Designing a minibinder for a DUF4367 domain-containing protein

The target is a DUF4367 domain-containing protein from Cytobacillus.

Target sequence: MKNKKYMVGILSCAIISGAFLGYNNSKVSGDEITPEVKQLAEAGSKPEVALKAIPDKVEKEFKLPEKLPFNEKQSESAAIAKEFGDDTYYYEQYWEKDGKYFFFNVINETPEIDNEFKEDPNFTYETVKIYNGIYATYLKGPTSEKLYWNDNGFQYMIGSNSPDGSTDFYGPEKLEETANSLKVN

Starting binder: MKITGMTLNLDDPPIVSIKYEDGSVVEVEIDKENAERVARIYKGEDLTKTPSKHTQIKVFQFLELI

Structure prediction before any mutation:
């Protein structure tokens, strides 16, 4: 049975990014110059559209995945961009296949990856060595998994979730393969 | 769109409120266990006020875990 709590996963990502804009109607307050373009970038669009919402000097430094742990042709996908406060830009691409979600995101901030859930029995931490000798953190939670790392002033994150409680995750080795595909061509 | 605020209300059900620069608010309903986890990310910051940018990013990232 689908449960309101578990719809917070990928739908939460779209809602959090402002894709649905809960109590806003399609016509936003009058201070926005191009509300339709902004709404498309935030509501999930093709990567090239979402990336236009990020300054060129930041966007050209992003690394993007070239390998996924599933057949991308069998999924539906979208990309979004957001800004946190001043000068902090967030880019995400996500895929849906058979009710399961996979996501990639990058932000030009490096919040400390700390151990807030180390004592929570529903979470498991593991260190994974990826490209360029970087040590990434793998975090497995009740309904999702993520691999996080910092590189050159960016924090990268890849992961998957199953909003209806499935725990059939890709695991740290498969996520490592995607992380290693982020190298610049 | 720029995120300008983030608060946690511990009522029943618990709700994370995300404010945007245009004044709109998105409310994310979470369960009690996840509300306690968000509060742990706040690390004693006032739940009724917008926390530091890094805390906001961590909460945003956590909401994808649930």
């Amino acid at each position: 049975m689908k449960n309101k709590k578990y719809m917070v996963g990928i739908l939460s990502c779209a809602i959090i990014s402002g894709a649905f804009l809960g109590y806003n109607n399609s016509k936003v307050s009058g201070d926005e110059i191009t509300p339709e373009v902004k709404q498309l970038a935030e509501a999930g669009s093709k990567p090239e559209v979402a990336l236009k919402a990020i300054p060129d000097k930041v966007e050209k430094e992003f690394k993007l995945p070239e390998k996924l742990p599933f057949n991308e042709k069998q999924s539906e996908s979208a990309a979004i961009a957001k800004e946190f406060g001043d000068d902090t830009y967030y880019y995400e691409q996500y895929w849906e296949k058979d009710g399961k979600y996979f996501f990639f995101n990058v932000i030009n901030e490096t919040p400390e990856i700390d151990n807030e859930f180390k004592e929570d029995p529903n979470f498991t931490y593991e260190t994974v060595k990826i490209y360029n000798g970087i040590y990434a953190t793998y975090l497995k939670g009740p309904t999702s998994e993520k691999l996080y790392w910092n590189d050159n002033g960016f924090q990268y994150m890849i992961g998957s979730n199953s909003p209806d409680g499935s725990t059939d995750f890709y695991g740290p080795e498969k996520l490592e393969e995607t992380a290693n595909s982020l190298k610049v061509n | 769109m720029k995120i300008t605020g983030m608060t946690l209300n511990l009522d029943d059900p618990p709700i994370v409120s995300i404010k945007y620069e245009d004044g709109s608010v998105v409310e994310v309903e979470i369960d009690k266990e996840n509300a306690e986890r968000v509060a742990r990310i706040y690390k004693g910051e006032d739940l009724t006020k917008t926390p530091s940018k890094h805390t906001q990013i961590k909460v945003f990232q956590f909401l994808e875990l649930i």

Every structure and binding outcome here is a computed prediction, with no measurement behind it.

Suppose we introduce K2N. The binder's K2 lies in a loop, resting against the target's E83 and G85 and forming a salt bridge with D86. What happens to binding?

Prediction: binding stays about the same, so we keep the starting design. Asparagine gives up the salt bridge but hydrogen bonds to the backbone of target G85. The binder shifts and makes new contacts elsewhere, which may offset the loss.

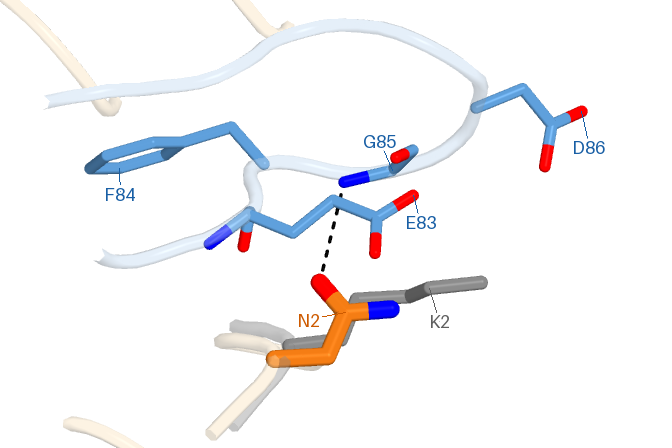
K2N beside target E83, G85 and D86, with the old side chain in gray, the new one in orange and target residues in blue. Only one of the repeated predictions is pictured each time, with dashes for its possible hydrogen bonds; the text follows the consensus of the predictions, so the two can differ.

In the binder's second helix, Q61 hydrogen bonds to target Q155 and lies against M157. Does the Q61R variant hold the target more tightly?

Prediction: seemingly yes, and it becomes the best design so far. Arginine keeps both partners and, as the pose shifts, adds hydrogen bonds to target N105 and the backbone of Q155. Its long reach and branched, hydrogen-donating tip probably suit these polar groups on the target's strands.

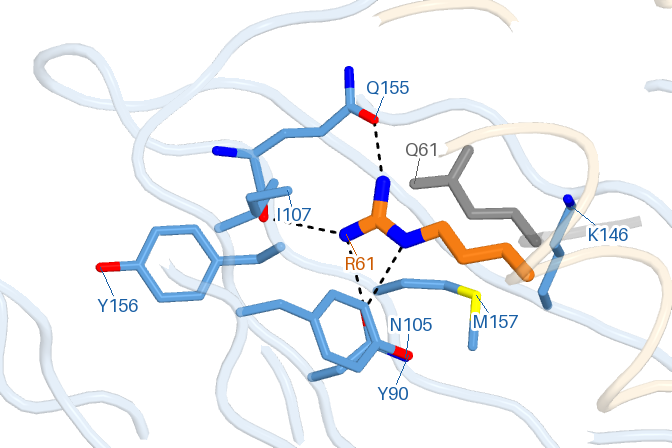
Q61R with target N105, Q155 and M157.

Now take H54W, Q56W and K58R, all in that helix. H54 hydrogen bonds to target E109 and touches P111, Q56 lies against target F84, and K58 contacts target P111 and E112 while forming salt bridges with D114 and E116. Is this an improvement on the best design so far?

Prediction: no, a large step backward. Both tryptophans find surface to rest on, but the hydrogen bond to target E109 goes, and R58 retains only the bridge to D114. Losing polar contacts along this acidic loop may be the cost, though no single edit can be blamed.

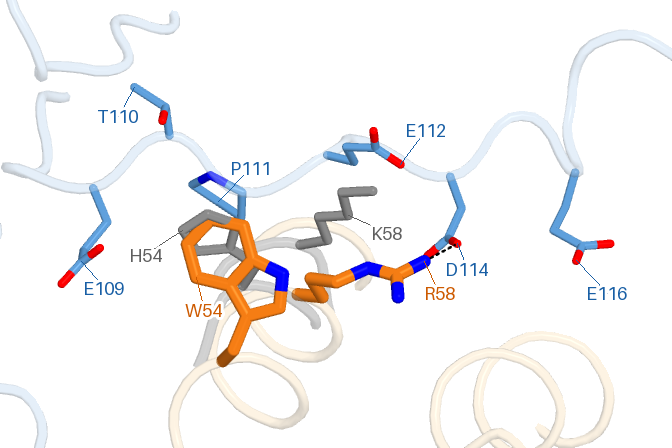
H54W and K58R with target E109, P111, D114 and E116.

The binder's M1 pairs backbone to backbone with target E83. In its first helix, R37 and R40 both lie against target F117 and form salt bridges with D120, and R37 also touches F123. What is the verdict on M1D, R37Y and R40H together?

Prediction: unfavorable, with much weaker binding. The model cannot place this design reliably, so there are no new contacts to read. Removing positive charge and adding negative charge plausibly works against these acidic surfaces.

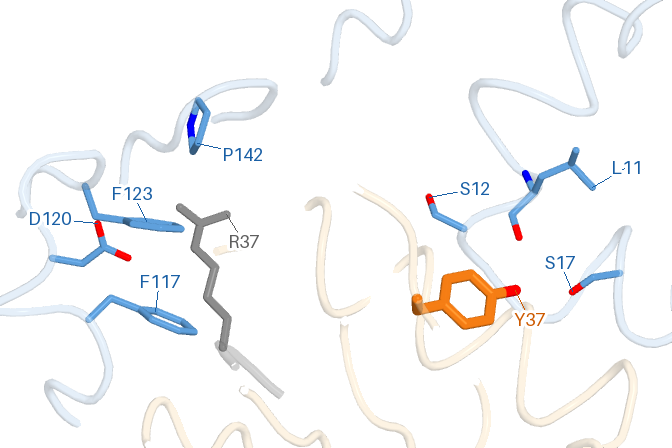
R37Y, laid onto the earlier design's pose, with target F117, D120 and F123.

Suppose we make R61F, replacing the arginine that hydrogen bonds to target N105 and Q155 and touches M157. What happens to binding?

Prediction: binding falls sharply. Phenylalanine settles against target Y90 and N105, but its ring cannot supply the hydrogen bonds that glutamine and arginine made. This site appears to value a polar tip over hydrophobic bulk.

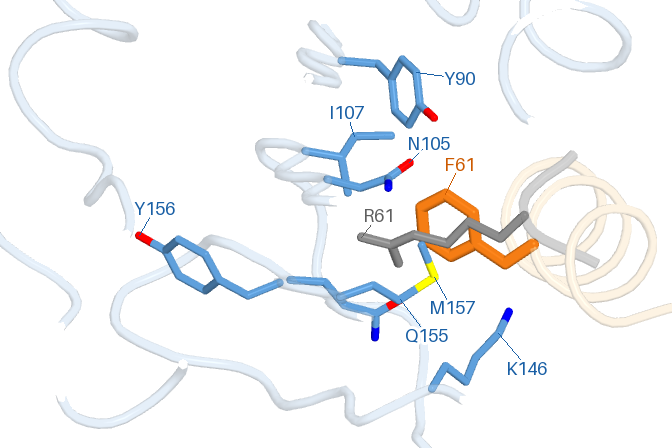
R61F with target Y90, N105, Q155 and M157.

Consider K2N again, now in the design carrying R61. K2 still touches target E83 and G85 and pairs with D86. Does this variant hold on more tightly?

Prediction: seemingly not; its grip loosens. N2 again hydrogen bonds to the backbone of target G85, but along with the salt bridge, the binder loses M1's backbone pairing with target E83. The lysine's worth seems to depend on whether the rest of the interface can compensate.

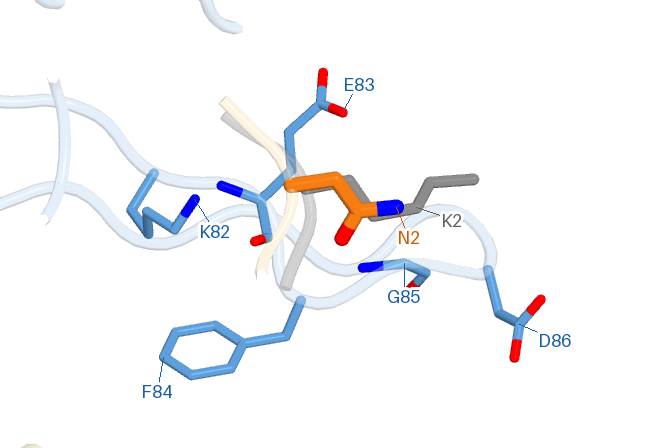
K2N with target E83, F84, G85 and D86.

In the second helix, F60 rests against target K82, F84 and Y90. Is F60I an improvement?

Prediction: no, a step backward. Isoleucine touches target I15 and F84 but leaves K82 and Y90. The binder shifts, and its M1 and I3 lose their backbone pairing with target E83. A short, branched side chain probably cannot span this patch as the ring does.

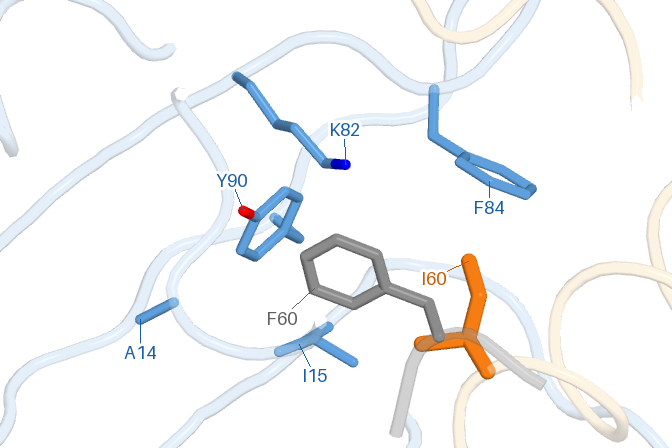
F60I with target I15, K82, F84 and Y90.

Take M1Q, K58D and F62L. M1 pairs with the backbone of target E83, K58 forms salt bridges with target D114 and E116, and F62, also in the second helix, touches target F117. What is the verdict?

Prediction: unfavorable, with far weaker binding. L62 still reaches target F117, but Q1 and D58 only graze the target, and the pose moves. Placing an acid where lysine paired with acids is a likely cause, although the edits are not tested separately.

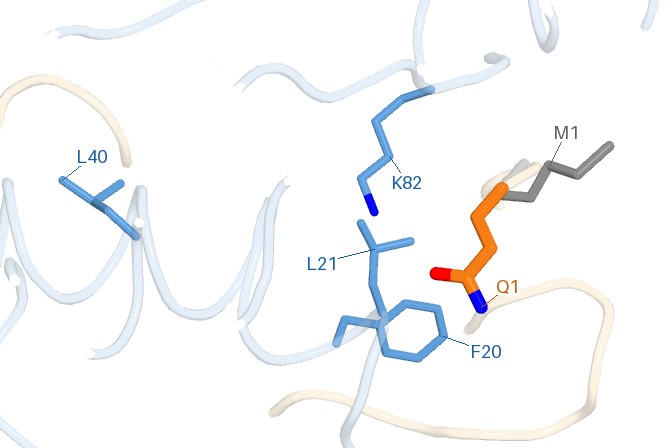
M1Q with target F20, L21, L40 and K82.

Suppose we combine V25L and F60M. V25, in the binder's third strand, just brushes target Y23, while F60 spans target K82, F84 and Y90. What happens to binding?

Prediction: binding decreases. L25 makes no lasting contact, and M60 touches target I16 and Y90 but leaves K82 and F84 as the binder shifts. Like isoleucine, methionine seems to cover only part of the patch, though V25L may contribute too.

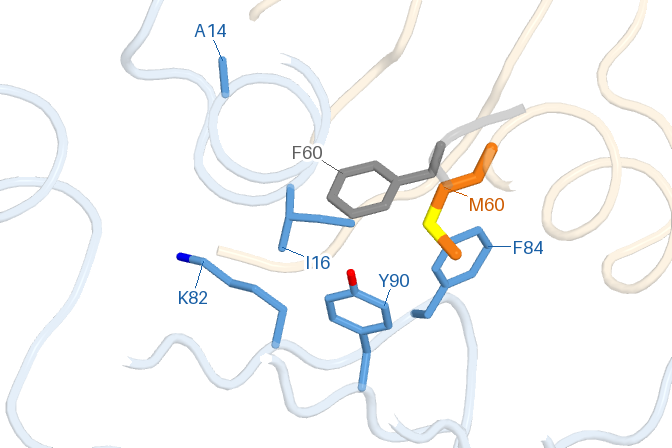
F60M with target I16, K82, F84 and Y90.

V26, in the third strand, has no consistent target contact, and I66, at the binder's tail, grazes target T143. Does a design with V26E and I66L hold the target more tightly?

Prediction: seemingly yes, and both edits carry forward. E26 only brushes target G9 and I10, and L66 does the same to N161. The pose shifts, bringing the binder's M1 to target E42 and its R40 to target E116, but the contacts offer no clear explanation for the gain.

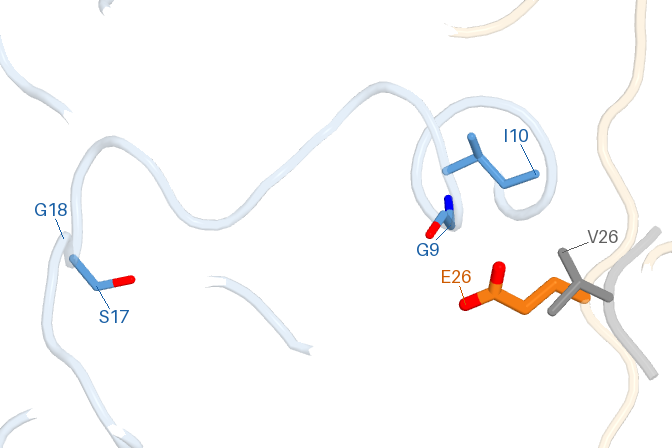
V26E with target G9, I10, S17 and G18.

The binder's H54 hydrogen bonds to target E109 and rests on P111. Is H54S an improvement on the best design so far?

Prediction: no, a step backward. Serine only skims target P111 and E112, and the binder's K58 also loses its contact with P111. Serine is probably too short to reach target E109. The much larger tryptophan missed that hydrogen bond too, so histidine seems to offer the fitting combination of reach and polarity.

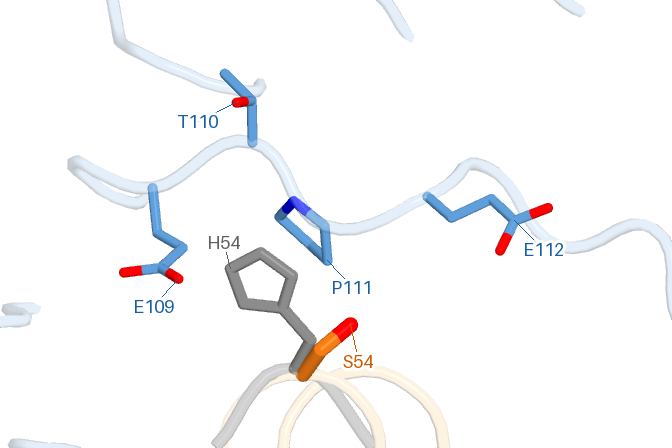
H54S with target E109, P111 and E112.

Next come S52D, Q56M and E64R. The loop residue S52 has no regular target contact, Q56 lies against target F84, and E64, late in the second helix, touches target F103 and sits near the like charge of E92. What is the verdict?

Prediction: favorable, with stronger binding, and all three edits carry forward. D52 stays clear of the target, M56 keeps the contact with target F84, and R64 lies against target I80 and forms a salt bridge with E92. Turning repulsion into attraction is the likeliest reason, but the credit belongs to the set.

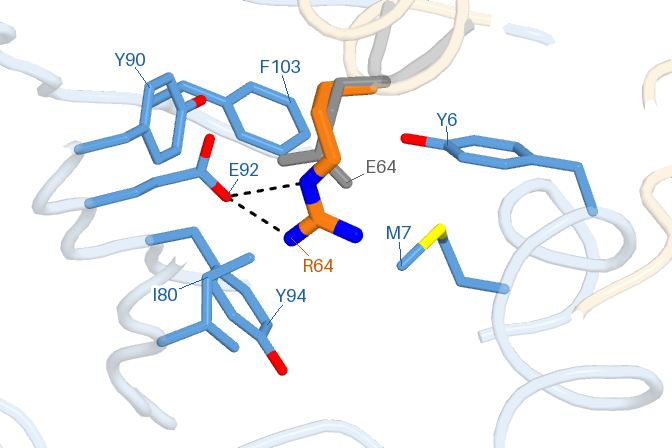
E64R with target I80, E92 and F103.

Suppose we introduce K2M, E27G and L63R. K2 touches target E83 and G85 and pairs with D86, while neither E27 in the third strand nor L63 in the second helix keeps a target contact. What happens to binding?

Prediction: binding decreases. M2 lies along target E83 to G85, G27 grazes target G9 to S12, and R63 forms a salt bridge with target E92. That new bridge may not make up for losing the one to D86, along with M1's backbone pairing, as the pose moves. Glycine could also loosen the binder's strand.

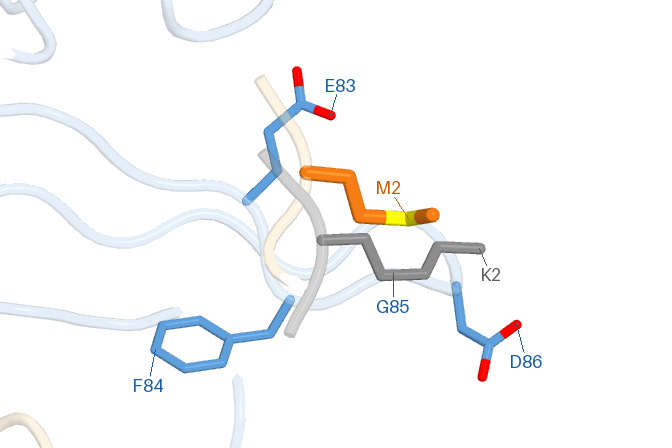
K2M with target E83, F84, G85 and D86.

Now take H54S, R61Y and R64E. H54 hydrogen bonds to target E109, R61 to target N105 and Q155, and R64 pairs with target E92. Does this variant hold on more tightly?

Prediction: seemingly not; its grip loosens greatly. S54 loses touch with the target, and E64 again puts a negative charge beside target E92. Y61 lies against a broad patch including target Y90, I107 and M157, but without arginine's hydrogen bonds. Each loss may contribute, and the added packing apparently cannot replace them.

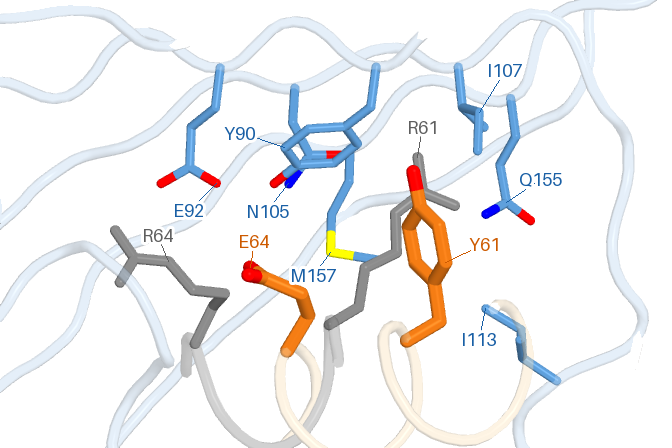
R61Y and R64E with target Y90, E92, N105, Q155 and M157.

K58 rests on target P111, hydrogen bonds to the backbone of E112 and pairs with D114 and E116, while the binder's L66 brushes target N161. Are K58V and L66V together an improvement?

Prediction: no, a large step backward. Both valines make only glancing contact, and the binder shifts. Short, uncharged valine cannot replace lysine's bonds to the acidic loop, which makes K58V the likelier cause, though it is not tested alone.

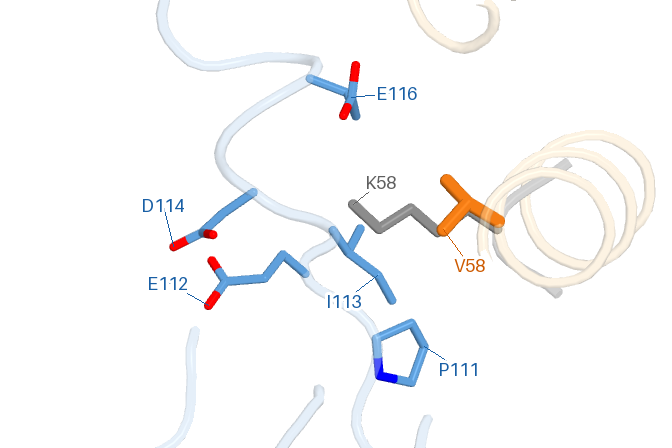
K58V with target P111, E112, D114 and E116.

The binder's R64 lies against target I80 and forms a salt bridge with E92. What is the verdict on R64K?

Prediction: unfavorable, with weaker binding. Lysine keeps the salt bridge and rests against target E92, but no longer touches I80. Charge alone seems insufficient here, and arginine's longer side chain with its flat tip may be what serves both partners.

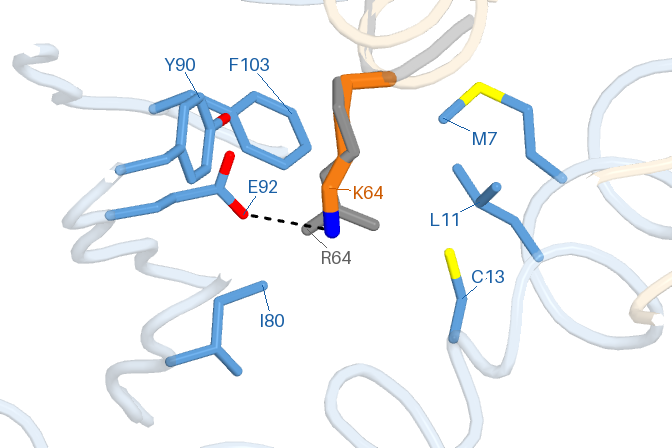
R64K with target I80, Y90, E92 and F103.

Suppose we make E27L, at a third-strand position with no persistent target contact. What happens to binding?

Prediction: binding stays about the same, and the edit is not kept. Leucine only brushes target Y6 to G9, and as the pose shifts, the binder's L65 loses a backbone hydrogen bond to target N161. Such light contact probably gives a hydrophobic side chain little to gain.

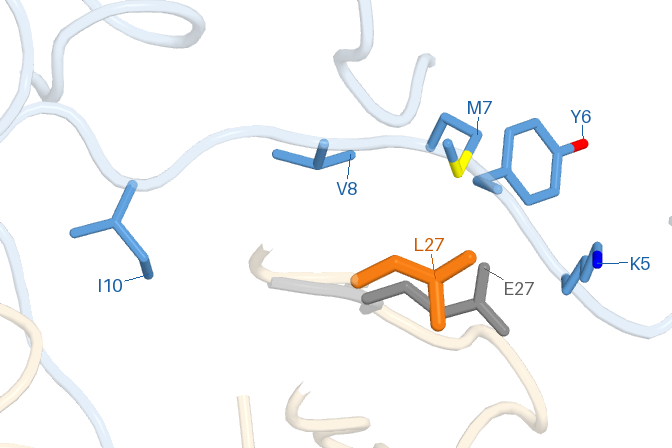
E27L with target Y6, M7, V8 and G9.

The best design overall carries V26E, S52D, Q56M, Q61R, E64R and I66L. It is predicted to bind far better than the starting design, and its interface is modelled with confidence.

Final binder: MKITGMTLNLDDPPIVSIKYEDGSVEEVEIDKENAERVARIYKGEDLTKTPDKHTMIKVFRFLRLL

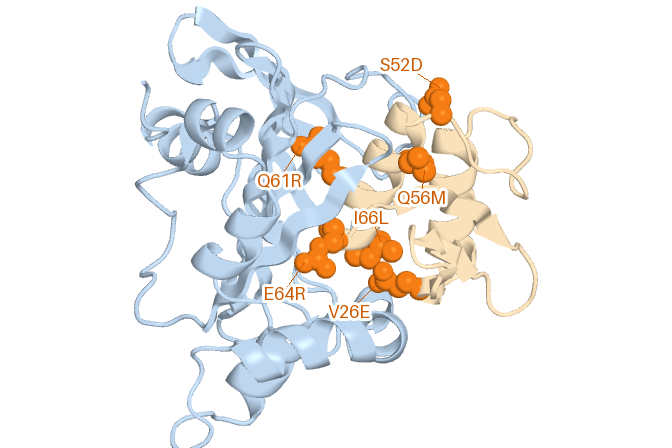
The final complex, with the target in pale blue, the binder in pale orange and the side chains that differ from the start as orange spheres.

What does this target want from a binder? The predictions favor a second helix that combines hydrophobic packing with long polar side chains. They favor arginine at 61 for target N105 and Q155, arginine at 64 for target I80 and E92, histidine at 54 for target E109, and phenylalanine at 60 across target K82, F84 and Y90. Lysine at 58 appears to suit target D114 and E116, though it was only ever replaced alongside other edits. The binder's I57 and L65 add hydrophobic packing and its K53 pairs with target E109, but none of these was varied.

Beyond that helix, the predictions favor keeping the binder's first residues paired with the backbone of target E83, K2 beside target D86, and, more tentatively, R37 and R40 near target F117 and D120. They argue against acids facing the target's acids, aromatic rings at 61, smaller side chains at 54 or 60, and assuming that lysine can stand in for arginine simply because the charge is the same.